# Mutating a minibinder against a bacterial transcription elongation factor

The target is a bacterial transcription elongation factor: MNKSLLIKQILQELENVHQVAAAAAQRAYDTATDEENEAENKYDTLGLEASYLAHGQSKRVAECEADLITFSKLKIVEYLPDSSIVIGTLVSIEDEEGTEQFVFLSPVAGGLKFRFNHKEITIVTPSAPLGKALISSRVDDDIEVQMGLDKKYYQITAAY

The starting minibinder is: GEEEQFEKFEKIMKGLLKRGSDILKTAKELVASGKATFDQLEKFEDEFDDILDETEEAYNKMEGSPKIDKIFFLIYDTVQLNKEEVEKFFYN

In silico complex, binder last:
Amino acid sequence: MNKSLLIKQILQELENVHQVAAAAAQRAYDTATDEENEAENKYDTLGLEASYLAHGQSKRVAECEADLITFSKLKIVEYLPDSSIVIGTLVSIEDEEGTEQFVFLSPVAGGLKFRFNHKEITIVTPSAPLGKALISSRVDDDIEVQMGLDKKYYQITAAY
Amino acid sequence: GEEEQFEKFEKIMKGLLKRGSDILKTAKELVASGKATFDQLEKFEDEFDDILDETEEAYNKMEGSPKIDKIFFLIYDTVQLNKEEVEKFFYN
Repeated sequence: MNKSLLIKQILQELENVHQVAAAAAQRAYDTATDEENEAENKYDTLGLEASYLAHGQSKRVAECEADLITFSKLKIVEYLPDSSIVIGTLVSIEDEEGTEQFVFLSPVAGGLKFRFNHKEITIVTPSAPLGKALISSRVDDDIEVQMGLDKKYYQITAAY
Repeated sequence: GEEEQFEKFEKIMKGLLKRGSDILKTAKELVASGKATFDQLEKFEDEFDDILDETEEAYNKMEGSPKIDKIFFLIYDTVQLNKEEVEKFFYN
């Protein structure tokens, strides 16, 4: 496992998300401005929605910028065999049906999904249900992941 | 005619936007009440993907224009943002 390449891929995916959010914010802002200035706009309610959505997209832009800073400063060390799972660990888990998932335990950007080495990787934070269950566990542990009253079971099959 | 097709497009886009916002509202309520499940997350992700696909399909049937493009991107970008907010409840 080349963690330096993994981190570079995560930074690239965050930059892609940032660019998409910035473009969306600009499009929403442009739409809101055009509706204020054009009497012929037949979709009158879009102006308020576009302004609201520009705000939401701008918030997403700020979140992406903060996440990029956090990842750029993140020190990643090699995973030592038989050690506890901590932030910076790539984890392979298997559900009761034998389905394998790859998750990267990260301080931020939970929910980001991307492909690396032909595998789909999902970022999970320690505050999320799966992240809470992974922190301080070890390879070969059976873990119970709880969301509200719902429970799902996994085995940790590998860490990197 | 052309005006009738535009009005149909607007109606479809408004419906898709509402579907996305309703999913987000439902997800927030389920999380707040402690009733959210992992199966529901997968269902919501599939529903958002269906909405995004339907948005693109409706857009692809229209002749391009600045007005059509603006409506399309507004709805598409909004539904994508709603999907991201729902995913954060489970991963962030």

All structures here, and all judgments of stronger, weaker or unchanged binding, are computed rather than measured.

## Trial 1: p.Thr37Tyr

Binder loop residue Thr37 rests against target Asp150. Does p.Thr37Tyr improve or worsen predicted binding?

Neither; it looks neutral. Tyrosine keeps that contact, while binder Phe38 loses a backbone hydrogen bond to the same aspartate. The starting design remains the baseline, the best design so far, on which each trial builds.

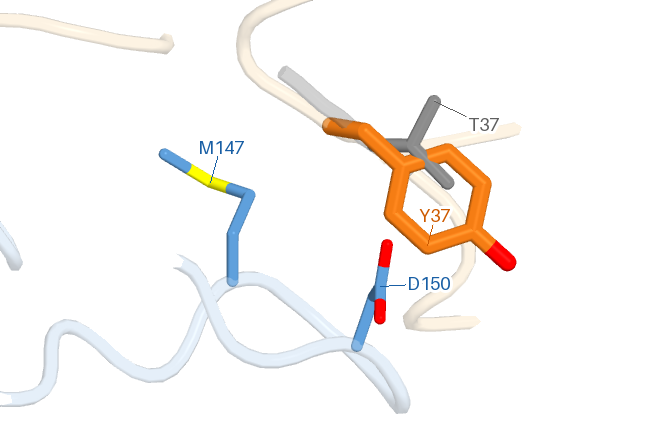
The p.Thr37Tyr site, with the old side chain gray, the new one orange, and target Met147 and Asp150 blue. In every panel, a dashed line is a polar contact in that particular model; the text follows the consensus of the predictions, so the two can differ.

## Trial 2: p.Phe6Tyr/p.Asp77Tyr

Binder Phe6, in helix 1, has no steady target contact. Binder Asp77, in helix 3, touches target Ala24, with a salt bridge to Arg27 and a backbone hydrogen bond to Gln57. True or false: p.Phe6Tyr/p.Asp77Tyr is predicted to bind less tightly than the baseline.

False; it is predicted to bind more tightly, and both mutations are kept. Tyr6 makes no steady contact, while Tyr77 trades the aspartate's contacts for packing against target Leu53. Binder Phe73 now reaches target Ala24, and binder Glu87 pairs with target Lys113. An aromatic ring probably suits this nonpolar patch, though this trial cannot separate the two mutations.

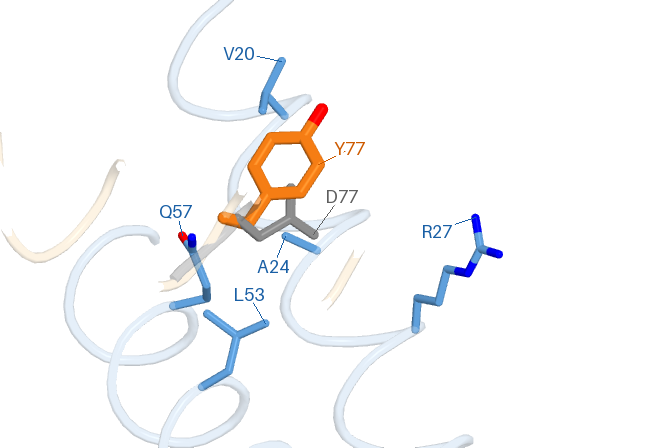
The p.Asp77Tyr site with target Val20, Ala24, Arg27, Leu53 and Gln57.

## Trial 3: p.Thr37Asp/p.Tyr91Asn

Binder Thr37 touches target Asp150. Binder Tyr91, ending helix 3, lies against target Gly110, Gly111 and Thr122, and shares a backbone hydrogen bond with Thr125. Say we introduce p.Thr37Asp/p.Tyr91Asn: gain, loss or no real change in predicted binding?

A large predicted loss, so the baseline stays. Asp37 puts negative charge beside target Asp150. Asn91 keeps the glycine contacts and backbone bond but loses target Thr122, and binder Glu87 loses its salt bridge. Charge repulsion, removal of the ring, or both could be responsible.

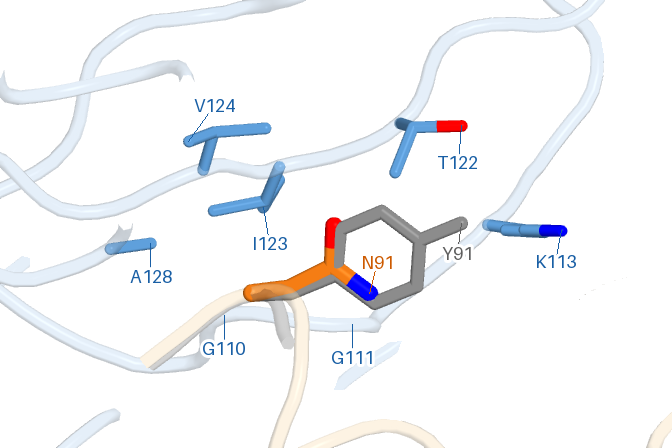
The p.Tyr91Asn site with target Gly110, Gly111, Lys113 and Thr122.

## Trial 4: p.Ile71Leu

In helix 3, binder Ile71 sits against target Leu46. Is p.Ile71Leu expected to improve binding?

No, the prediction is roughly neutral, and the baseline stands. Leucine keeps the contact, suggesting that either hydrophobic shape fits. Among other shifts, binder Tyr77 leaves target Leu53 and gains a backbone hydrogen bond to target Gln57.

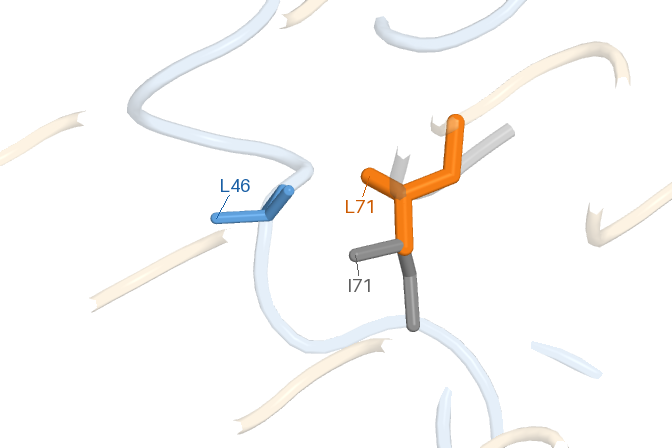
The p.Ile71Leu site beside target Leu46.

## Trial 5: p.Phe90Leu

Late in helix 3, binder Phe90 leans on target Met147. Does p.Phe90Leu give better predicted affinity than the baseline?

Yes, predicted affinity improves, and the mutation is kept. Leu90 only grazes target Ala128 and Pro129, but binder Phe38 gains contact with that proline. The smaller side chain may let Phe38 settle more closely against the target.

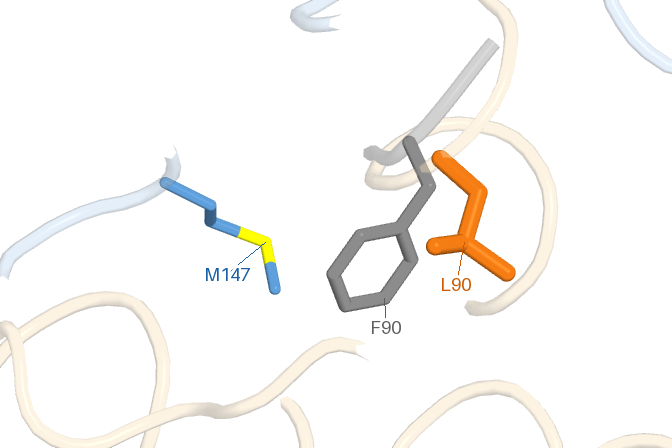
The p.Phe90Leu site beside target Met147.

## Trial 6: p.Glu45Leu/p.Thr78Lys

Binder Glu45, in helix 2, forms a salt bridge with target Lys113. Binder Thr78, in helix 3, skims target Glu49 and Leu53. Does p.Glu45Leu/p.Thr78Lys improve or worsen modelled binding?

Neither; it looks neutral, and the pair is dropped. Leu45 has no steady contact, and Lys78 only brushes target Leu53. Binder Glu87 also loses its bridge to target Lys113, so pairing with that lysine appears dispensable here.

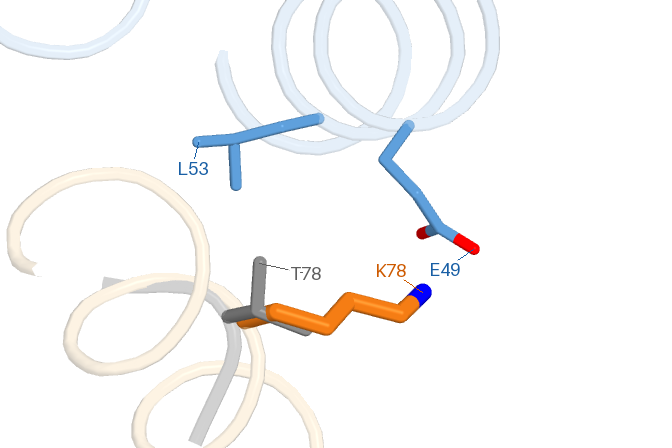
The p.Thr78Lys site with target Glu49 and Leu53.

## Trial 7: p.Met13Lys

Binder Met13, in helix 1, has no lasting contact with the target. True or false: p.Met13Lys is expected to bind less tightly than the baseline.

False; tighter binding is predicted, and Lys13 joins the baseline. It lies against target Glu49 and forms a salt bridge with it, while binder Leu81 loses contact with target Leu53. The new charge pair is the likely source of the gain.

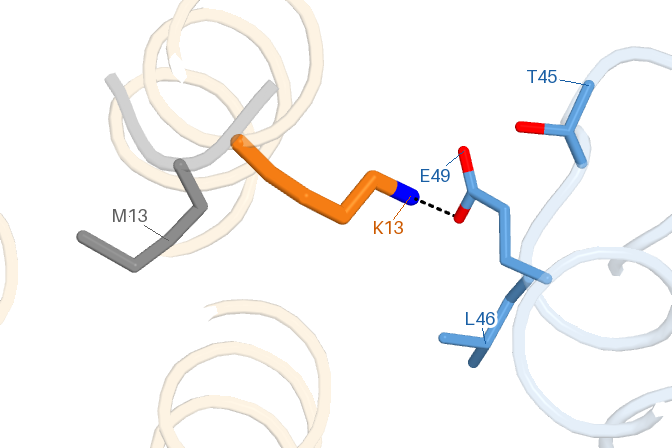
The p.Met13Lys site with target Thr45, Leu46 and Glu49.

## Trial 8: p.Tyr91Trp

Binder Tyr91 now touches target Gly110, Gly111, Lys113 and Thr122, and retains its backbone bond to Thr125. Suppose we make p.Tyr91Trp: gain, loss or no real change in computed binding?

No real change is predicted, so tyrosine stays. Tryptophan swaps target Lys113 for Val124 and keeps the rest. Either ring seems able to cover the glycines, whose lack of side chains leaves backbone accessible.

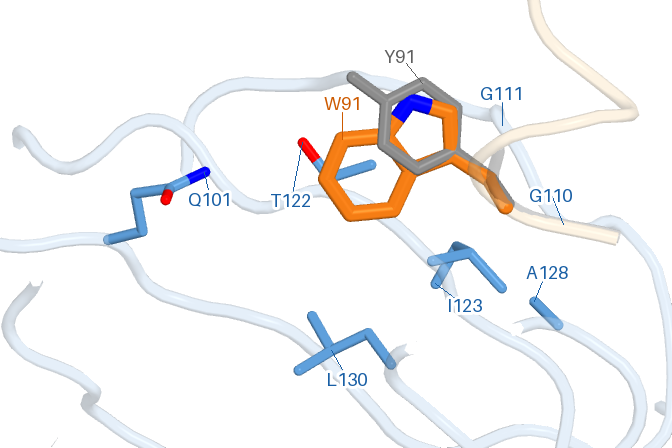
The p.Tyr91Trp site with target Gly110, Gly111 and Thr122.

## Trial 9: p.Tyr6Phe

Binder Tyr6, in helix 1, now grazes target Asp44. Does reverting it with p.Tyr6Phe improve predicted binding?

No, it is roughly neutral, and Tyr6 stays. Phenylalanine makes no steady contact. Since the hydroxyl seems to matter little, p.Asp77Tyr probably supplies the gain in trial 2.

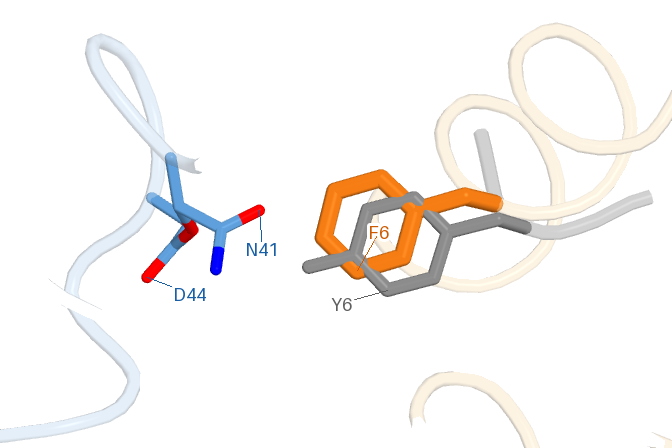
The p.Tyr6Phe site with target Asn41 and Asp44.

## Trial 10: p.Lys67Ile

Early in helix 3, binder Lys67 makes a salt bridge with target Glu40. Does p.Lys67Ile give better modelled affinity than the baseline?

No, modelled affinity is about equal, and lysine stays. Ile67 and binder Tyr6 both gain contact with target Tyr43. This packing may offset the lost charge pair.

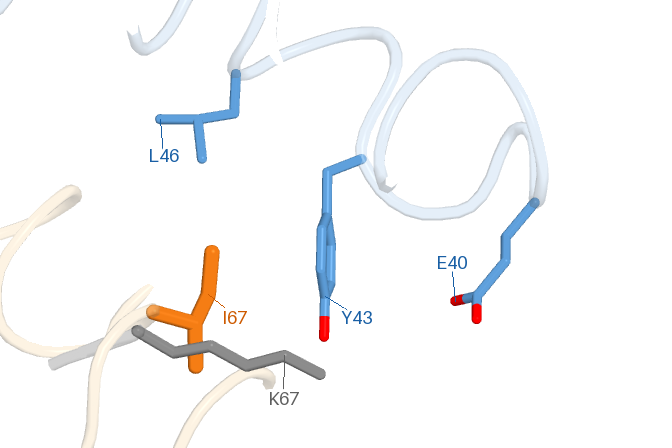
The p.Lys67Ile site with target Glu40, Tyr43 and Leu46.

## Trial 11: p.Glu87Lys/p.Asn92Asp

Binder Glu87, in helix 3, pairs with target Lys113. The binder's terminal Asn92 touches target Gly110 and hydrogen-bonds to its backbone. Can you tell whether p.Glu87Lys/p.Asn92Asp improves or worsens predicted binding?

Neither; it looks neutral, and the baseline holds. Lys87 hydrogen-bonds to the backbone of target Gly111, while Asp92 shifts its hydrogen bond to target Thr125. Binder Asp39 also gains a salt bridge with target Lys152. New polar contacts plausibly balance those lost.

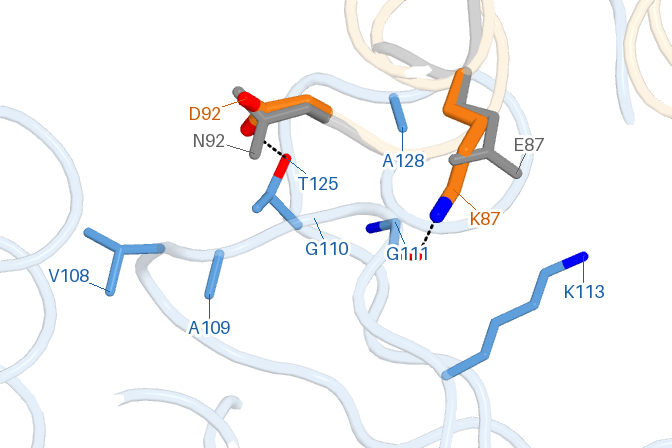
The p.Glu87Lys/p.Asn92Asp sites with target Gly110, Gly111, Lys113 and Thr125.

## Trial 12: p.Leu81Lys

Midway along helix 3, binder Leu81 nestles against target Gly56 and Gln57. True or false: p.Leu81Lys is predicted to bind less tightly than the baseline.

True, predicted binding weakens, so leucine stays. Lys81 keeps only the glycine contact, and binder Glu84 no longer packs against target Arg60. A positive charge probably fits poorly in this close packing near an arginine.

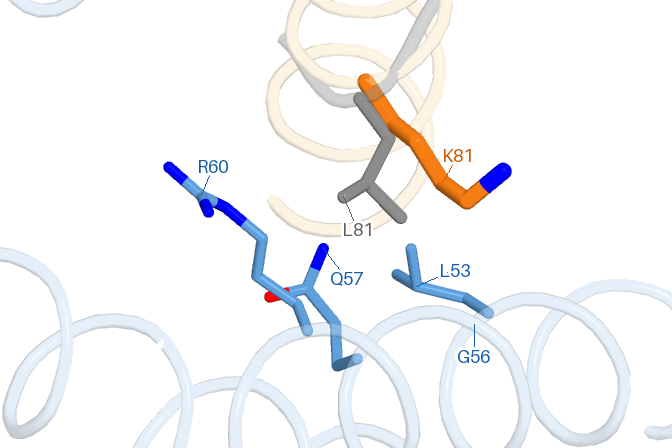
The p.Leu81Lys site with target Leu53, Gly56, Gln57 and Arg60.

## Trial 13: p.Leu17Lys

Binder Leu17, in helix 1, just reaches target Glu49. Say we introduce p.Leu17Lys: gain, loss or no real change in expected binding?

No real change is expected, and the mutation is dropped. Lys17 forms a salt bridge with target Glu49, but binder Lys13 already pairs with it, so a second lysine may be redundant.

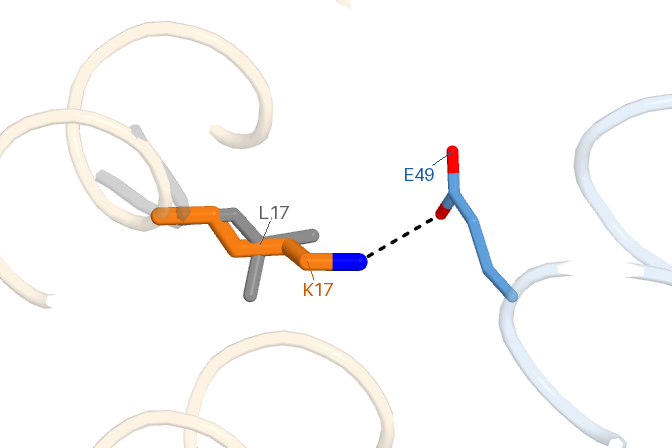
The p.Leu17Lys site beside target Glu49.

## Trial 14: p.Glu42Gly/p.Leu81Lys

Binder Glu42, in helix 2, forms a salt bridge with target Lys152, while binder Leu81 touches target Gly56 and Gln57. Does p.Glu42Gly/p.Leu81Lys improve computed binding?

No, computed binding worsens, and the baseline stays. Gly42 has no steady contact, and Lys81 only skims target Gly56. Because p.Leu81Lys is unfavorable alone, it may explain this result; the effect of glycine remains unclear.

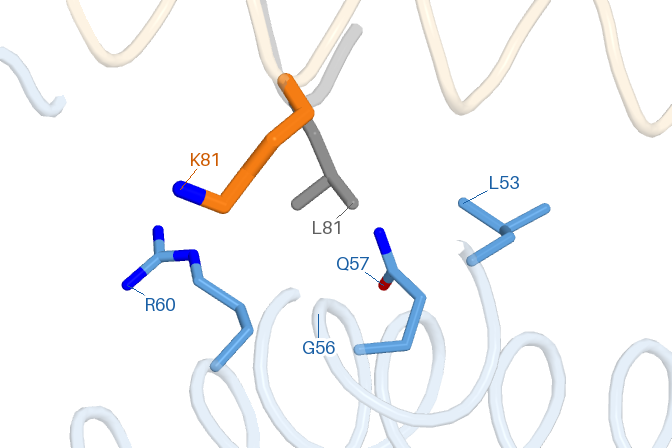
The p.Leu81Lys site in this pair, with target Leu53, Gly56, Gln57 and Arg60.

## Trial 15: p.Leu74Arg/p.Lys88Tyr

In helix 3, binder Leu74 rests on target Glu49 and Ala50, and binder Lys88 pairs with target Glu63. Does p.Leu74Arg/p.Lys88Tyr give better predicted affinity than the baseline?

No, predicted affinity is poorer, and neither mutation is kept. Arg74 gains a salt bridge to target Glu49 and a hydrogen bond to the Leu46 backbone, but leaves Ala50. Tyr88 has no steady contact. Lost hydrophobic packing, the broken charge pair, or both may outweigh the new bonds.

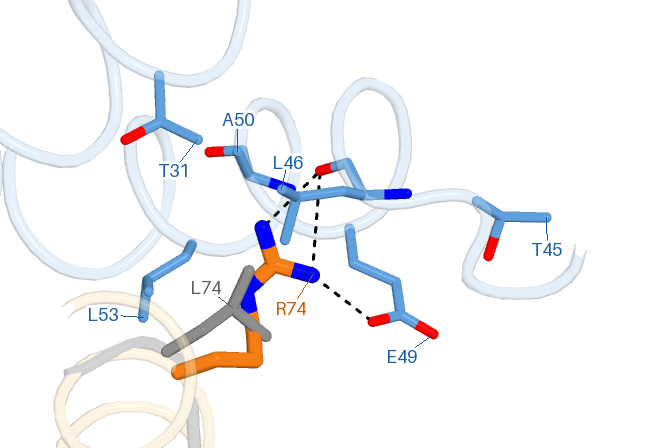
The p.Leu74Arg site with target Leu46, Glu49, Ala50 and Leu53.

## Trial 16: p.Met62Phe/p.Asn92Asp

Binder loop residue Met62 has no steady target contact, while binder Asn92 hydrogen-bonds to target Gly110. Does p.Met62Phe/p.Asn92Asp improve or worsen modelled binding?

Neither; it looks neutral, leaving the baseline unchanged. Phe62 also lacks steady contact, and Asp92 touches target Gly110 without the hydrogen bond. As in trial 11, that bond appears expendable.

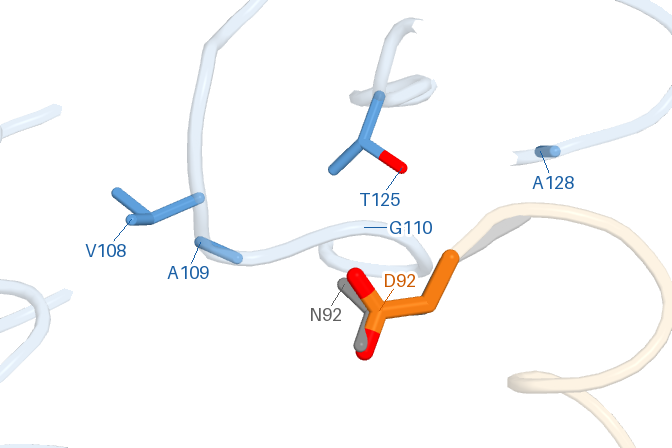
The p.Asn92Asp site with target Ala109, Gly110 and Thr125.

## Trial 17: p.Phe73Val

Binder Phe73, in helix 3, spans target Ala24, Arg27, Ala28 and Leu53. Does p.Phe73Val give better expected affinity than the baseline?

No, expected affinity is about equal, and phenylalanine stays. Valine retains only target Arg27, while binder Lys70 reaches target Thr31 and binder Tyr77 gains a backbone hydrogen bond to target Gln57. The contacts do not clearly explain why losing the ring costs so little.

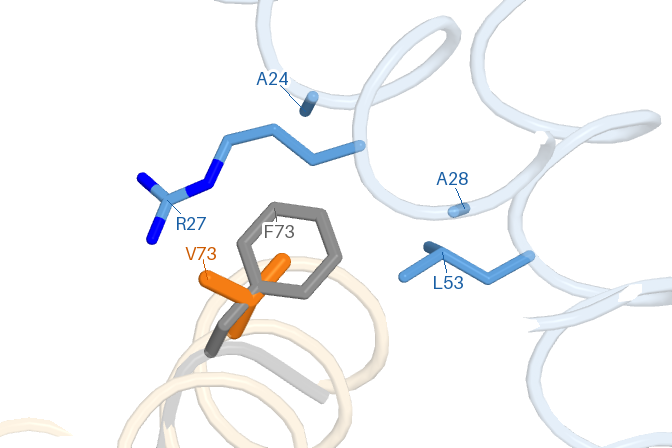
The p.Phe73Val site with target Ala24, Arg27, Ala28 and Leu53.

## The final design: p.Phe6Tyr/p.Met13Lys/p.Asp77Tyr/p.Phe90Leu

The best design overall comes from trial 7 and has a confidently modelled interface. It is predicted to bind far better than the start: GEEEQYEKFEKIKKGLLKRGSDILKTAKELVASGKATFDQLEKFEDEFDDILDETEEAYNKMEGSPKIDKIFFLIYYTVQLNKEEVEKFLYN

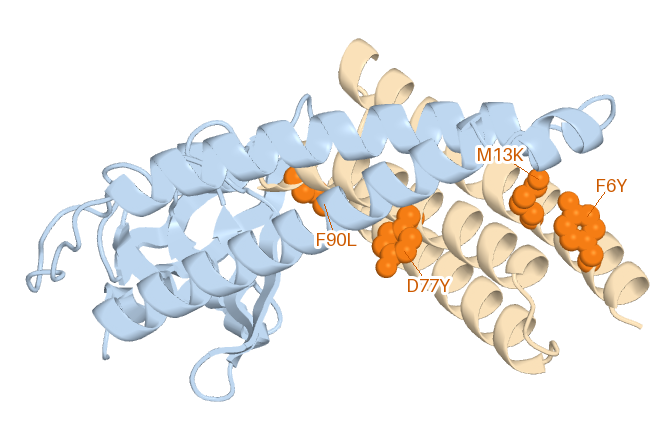
The final complex, with the target pale blue, the binder pale orange and the side chains of p.Phe6Tyr/p.Met13Lys/p.Asp77Tyr/p.Phe90Leu as orange spheres.

## What this target wants from a binder

The predictions favor a largely hydrophobic face on binder helix 3: Leu74 against target Glu49 and Ala50, an aromatic residue at 77 over target Ala24 and Leu53, and leucine at 81 against target Gly56 and Gln57. At that helix's end, they accept tyrosine or tryptophan at 91 and prefer leucine to phenylalanine at 90. Binder Phe38 makes broad contact around target Met147, though it is never varied. In helix 1, they favor Lys13 opposite target Glu49, with no clear benefit from a second lysine.

Binder positions 6, 67, 71 and 73 tolerate the alternatives tried. The predictions disfavor lysine at 81. With less certainty, because these mutations come in pairs, they also argue against aspartate at 37 beside target Asp150, a small polar residue at 91, arginine at 74 and giving up the salt bridge at 88.